# Substitutions in an antibody Fv against AlpA

The target was AlpA, a DNA-binding transcriptional regulator from Micromonosporaceae: MAELPPPDELVGAQEIGKLLGTAKGRTKQLMASRTFPEPYVRLAGGGVWLKSEVMAWAAKHRRPRPGSDEDDQA

The starting antibody Fv was: VH: EVQLLESGGGLVQPGGSLRLSCAASGFTLDDHWMAWVRQAPGKGLEWVSRIEASIDSAHYADSVKGRFTISRDNSKNTLYLQMNSLRAEDTAVYYCAGPIIDPSDDTGKPSTLNFKHWGQGTLVTVSS VL: DIQMTQSPSSLSASVGDRVTITCRASQSISDYLAWYQQKPGKAPKLLIYKASTLQTGVPSRFSGSGSGTEFSLTISGLQPDDFATYYCQQDQMIPVTFGQGTKVEIK

The site combined a loop and strand, spanning target A32 to L43, with a helix bearing target E53, A56, W57, K60 and H61. CDR-H1 and CDR-H3 faced the loop, CDR-L3 followed the strand, and CDR-H2 met the helix. Residues are numbered sequentially along each chain.

Every structure and outcome described here was computed, and none was measured. Each step was made from and compared with the reference, the best design up to that point.

Step 1. Heavy-chain K109I/T112Q lowered predicted affinity. In CDR-H3, K109 had formed a salt bridge with target E38 and hydrogen bonds to the backbone of target R34 and F36. Isoleucine can do neither and found no lasting contact. Position 112 stayed marginal, so losing the lysine was the likelier cause.

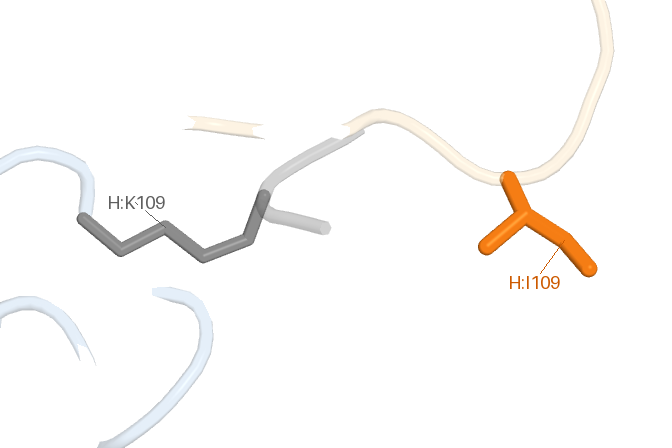
Heavy-chain K109I is shown with the old side chain gray and the new one orange; target residues, blue in close-ups, are too distant to appear. Throughout, dashed lines are the polar contacts of just the one model drawn; only those that persist from model to model count as bonds in the text.

Step 2. Heavy-chain A53T with light-chain Q92L was strongly disfavored by the calculation. Heavy-chain A53 had rested against target T35, while light-chain Q92 hydrogen-bonded to the backbone of target R42. The variant could not be placed reliably, so crowding by threonine and the loss of glutamine's polar group remain possibilities only.

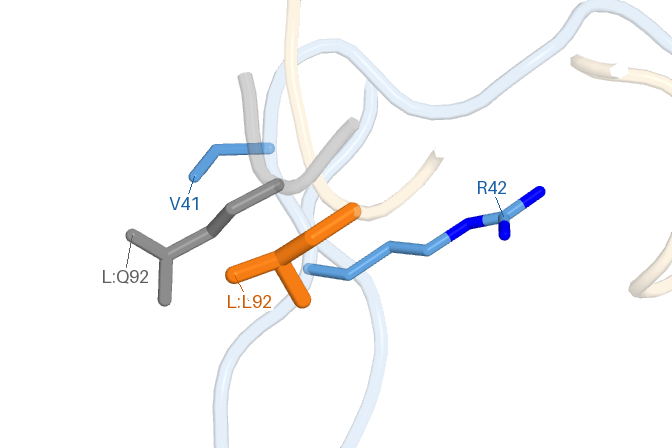
Light-chain Q92L is shown beside target V41 and R42.

Step 3. Predicted affinity fell sharply with heavy-chain I55R/T112Q. I55 in CDR-H2 had nestled against target E53, A56 and W57, whereas heavy-chain T112 only grazed the target. A long, charged arginine may fit that helix surface poorly, although no dependable pose emerged to show it.

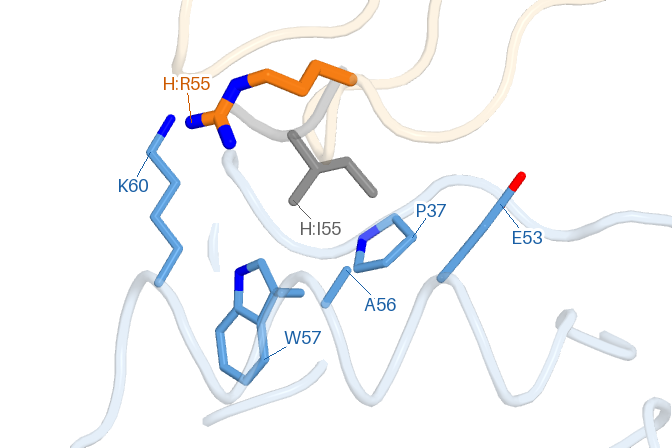
Heavy-chain I55R is shown with target E53, A56, W57 and K60.

Step 4. Heavy-chain S54T/I55V brought a large fall in predicted affinity. S54 had touched target T35 and hydrogen-bonded to target K60 and H61. Threonine adds a methyl group and valine removes one, yet the binding arrangement became uncertain, suggesting that this part of CDR-H2 was sensitive to shape.

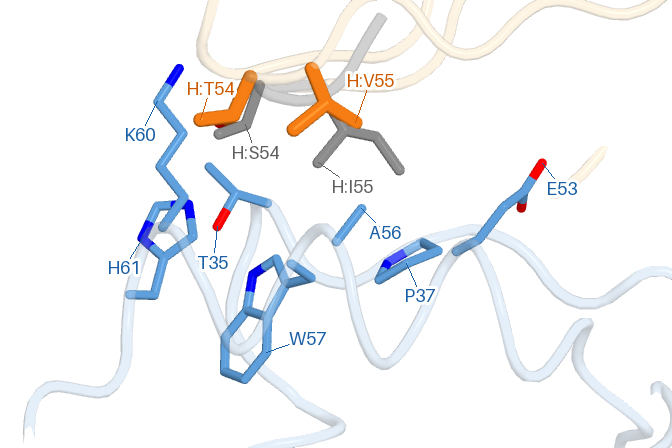
Heavy-chain S54T/I55V is overlaid on the reference pose near target T35, W57, K60 and H61.

Step 5. The calculation strongly disfavored heavy-chain P103Y/S104D. In CDR-H3, P103 had only brushed target R34 and S104 had no persistent partner, so contacts did not explain why the variant lacked a reliable pose. Removing proline or adding charge may have altered the loop.

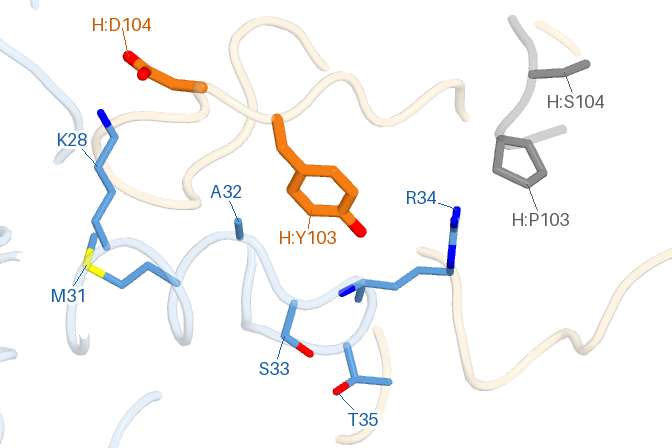
Heavy-chain P103Y/S104D is overlaid on the reference pose near target A32, S33 and R34.

Step 6. With heavy-chain I55V/H59D, predicted affinity fell steeply. H59 had hydrogen-bonded to target E53, so aspartate would set one acid beside another, while valine would offer the helix less surface. Either could have contributed, and the variant's placement was unresolved.

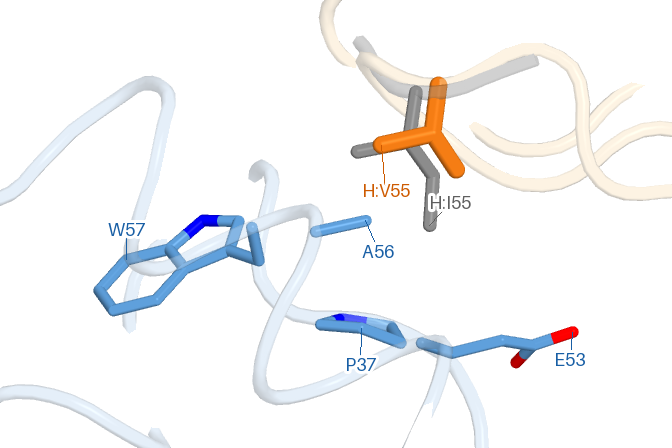
Heavy-chain I55V is overlaid on the reference pose beside target P37, E53, A56 and W57.

Step 7. Heavy-chain D31E/K116A raised predicted affinity and became the reference. In CDR-H1, D31 had scarcely reached target R34, but the longer glutamate lay against it and formed a salt bridge. Heavy-chain S111 gained hydrogen bonds to target E38 and R42, while heavy-chain D30 lost its bridge to target K60. The new bonds plausibly helped. Position 116 had no stable target contact before or after, though an indirect effect was possible.

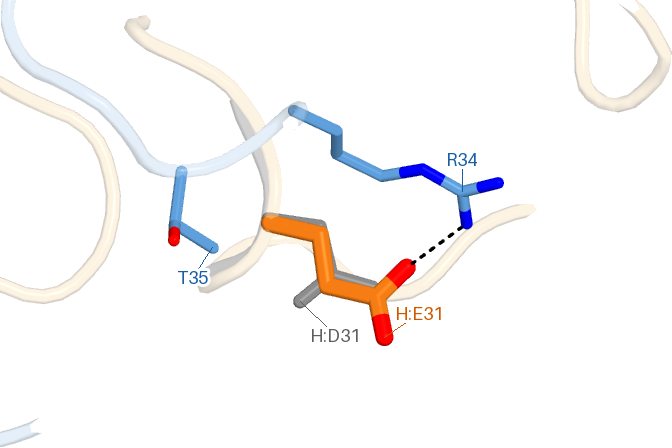
Heavy-chain D31E is shown with target R34 and T35.

Step 8. Light-chain M93R/P95F was favored by the calculation and carried forward. In CDR-L3, R93 kept methionine's contact with target V41, and F95 reached target Y40, which proline had not engaged. Light-chain I94 gained a backbone hydrogen bond with target Y40 and light-chain Q92 met target V41, although heavy-chain L113 left target R42. Aromatic packing and closer strand pairing may explain the gain, but neither substitution was tested alone.

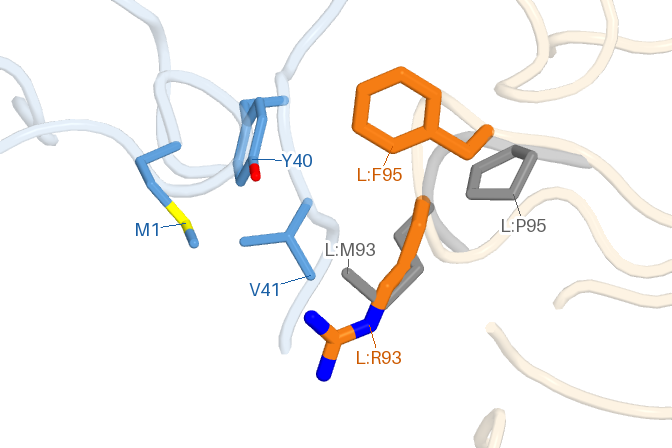
Light-chain M93R/P95F is shown with target M1, Y40 and V41.

Step 9. Heavy-chain E31D/S104D sent predicted affinity far below the reference. E31 had bridged to target R34, heavy-chain S104 had no regular partner, and the variant gave no trustworthy pose. Shortening the acid was one suspect, but S104D had now appeared in two large losses.

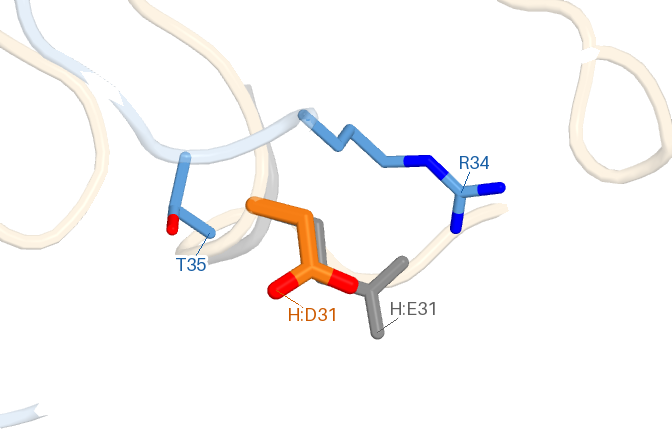
Heavy-chain E31D is overlaid on the reference pose beside target R34 and T35.

Step 10. Predicted affinity rose with heavy-chain E31D/E52A, which became the reference. D31 retained the bridge to target R34, pointing suspicion for step 9 toward S104D. Heavy-chain E52 had touched target P37 and hydrogen-bonded to the backbone of target E38, but it also held a negative charge close to target E53. Alanine gave up those contacts, and light-chain Q92 lost target V41. Relief of repulsion probably outweighed these losses.

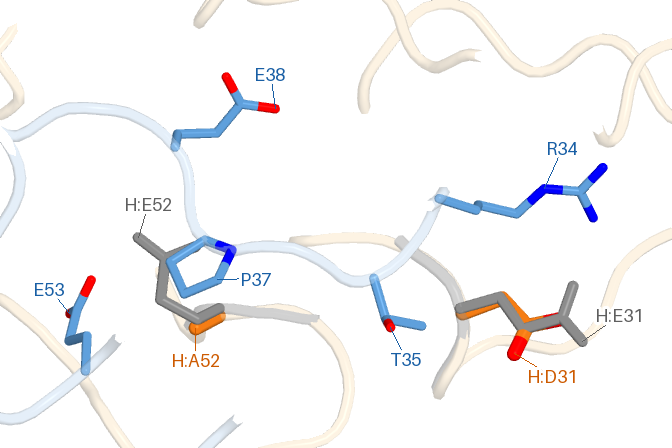
Heavy-chain E31D/E52A is shown with target R34, P37, E38 and E53.

Step 11. Heavy-chain W33K/P110R was disfavored by the calculation. K33 lay against target E38 as tryptophan had, while R110 lost proline's faint contact there. Heavy-chain R50 gained a salt bridge to target E38, but heavy-chain K109 and S111 lost their bonds to it. The added positive charges may have disturbed the network around this acid.

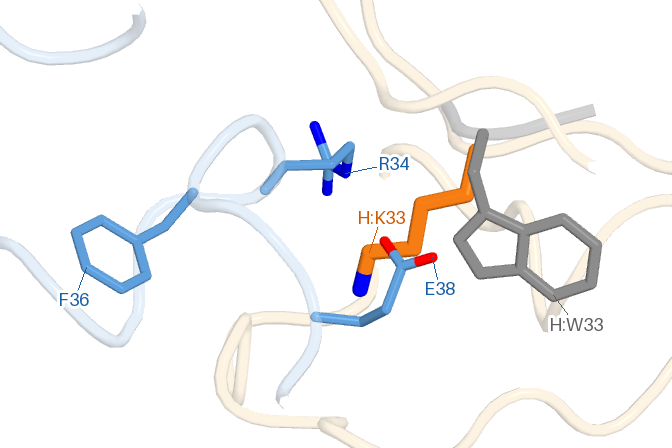
Heavy-chain W33K is shown with target R34, F36 and E38.

Step 12. Heavy-chain G108V/K109R left predicted affinity about level and was not kept. Valine settled against target A32, while arginine preserved the bridge to target E38 and bonded to the backbone of target R34 instead of F36. Heavy-chain H32 lost contact with target R34. Arginine thus seemed a workable replacement for lysine, at least in this pairing.

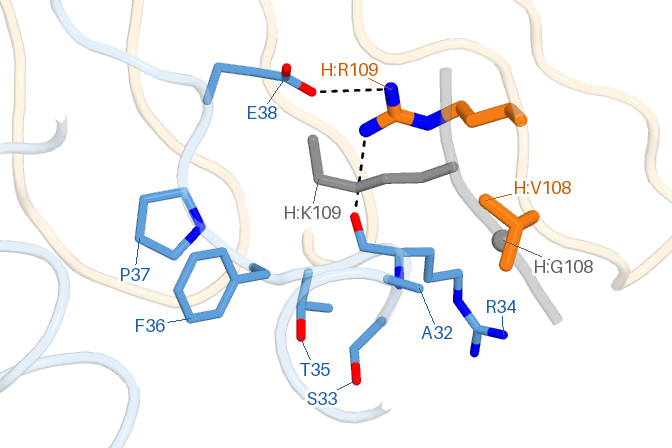
Heavy-chain G108V/K109R is shown with target A32, R34, F36 and E38.

Step 13. Predicted affinity fell with heavy-chain K109T/P110N. The short, neutral threonine lost lysine's bonds to target F36 and E38, and heavy-chain S111 lost its hydrogen bonds to target E38 and R42. Heavy-chain N110 reached the backbone of target R34 and light-chain D91 bridged to target R42, apparently without making up the difference.

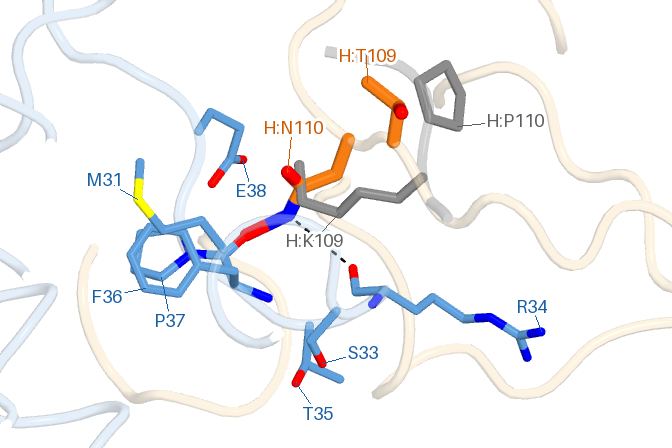
Heavy-chain K109T/P110N is shown with target R34, F36 and E38.

Step 14. Heavy-chain S54A/I55S was heavily disfavored by the calculation. Both smaller side chains only skimmed the target helix, giving up hydrogen bonds to its K60 and H61 and packing against its W57. Heavy-chain D31 also lost target R34. A new bridge from heavy-chain R50 to target E53 seemed a poor exchange for a snug CDR-H2.

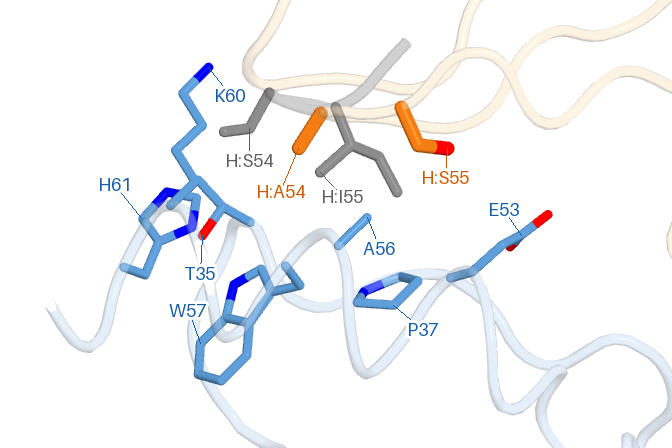
Heavy-chain S54A/I55S is shown with target A56, W57, K60 and H61.

Step 15. Heavy-chain T107N with light-chain F95L made little difference to predicted affinity, and the reference stood. Heavy-chain position 107 remained without a steady partner, while leucine lost the contact with target Y40. Heavy-chain K109 also lost its bonds to target F36 and E38. The contacts did not explain the level result, which cautions against treating any one of them as essential.

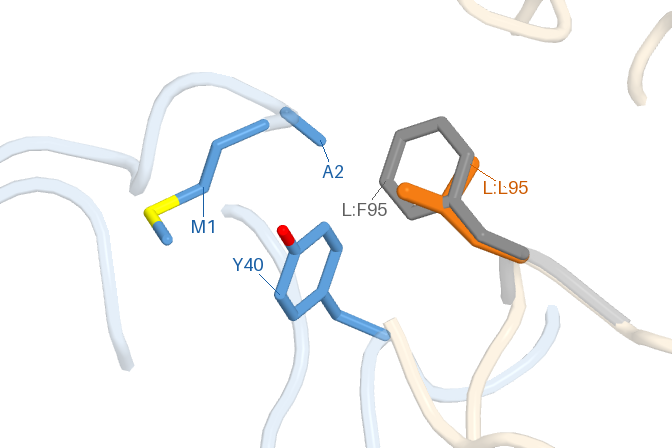
Light-chain F95L is shown with target M1, A2 and Y40.

Step 16. The calculation disfavored heavy-chain I55V/K109T. Valine still met target A56 and W57 but no longer E53, and threonine had no lasting contact. Heavy-chain H59 and S111 lost hydrogen bonds, although heavy-chain R50 bridged to target E38. Both substitutions had appeared in earlier losses, and their effects could not be separated.

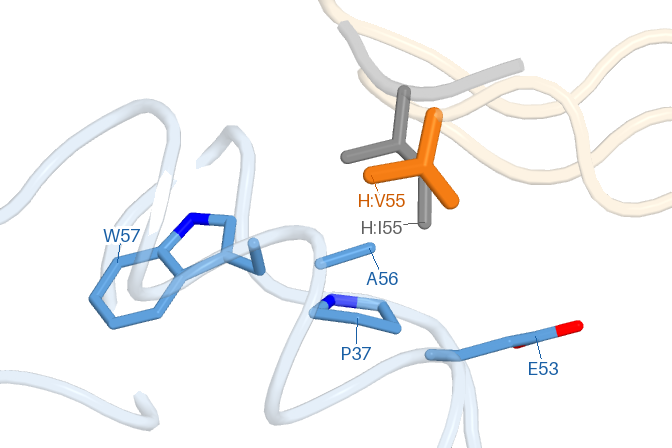
Heavy-chain I55V is shown with target P37, E53, A56 and W57.

The best design was the reference from step 10, with predicted affinity far above the start and a confidently modelled interface. It carried heavy-chain E52A/K116A and light-chain M93R/P95F, with heavy-chain position 31 back at aspartate.

Its sequence was: VH: EVQLLESGGGLVQPGGSLRLSCAASGFTLDDHWMAWVRQAPGKGLEWVSRIAASIDSAHYADSVKGRFTISRDNSKNTLYLQMNSLRAEDTAVYYCAGPIIDPSDDTGKPSTLNFAHWGQGTLVTVSS VL: DIQMTQSPSSLSASVGDRVTITCRASQSISDYLAWYQQKPGKAPKLLIYKASTLQTGVPSRFSGSGSGTEFSLTISGLQPDDFATYYCQQDQRIFVTFGQGTKVEIK

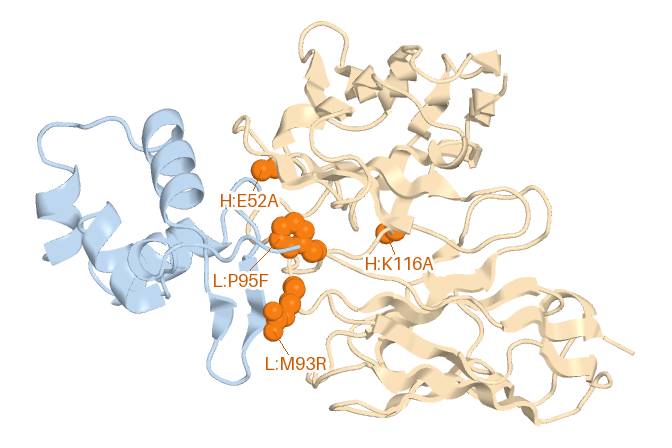
The final complex is shown with the target pale blue, the binder pale orange and side chains that differ from the start as orange spheres.

At the target helix, the predictions favor a closely fitted CDR-H2, with small heavy-chain A53, hydrogen-bonding S54 and hydrophobic I55. Target E53 is best met by polar partners, heavy-chain S57 and H59, with a small neutral residue at heavy-chain 52.

At the target loop, they favor an acid at heavy-chain 31 for target R34, and lysine or possibly arginine at heavy-chain 109 for target E38, supported by heavy-chain S111. Along the strand, they favor backbone pairing of light-chain Q92 and I94 with target R42 and Y40. Light-chain 93 suits a long side chain against target V41, and light-chain 95 accepts phenylalanine or apparently leucine.

The predictions argue against acids near target E53 or at heavy-chain 104, resizing heavy-chain 53 to 55, neutral residues at heavy-chain 109, and crowding more positive charge around target E38. Because every substitution came paired with another, these preferences for single positions remain inferences.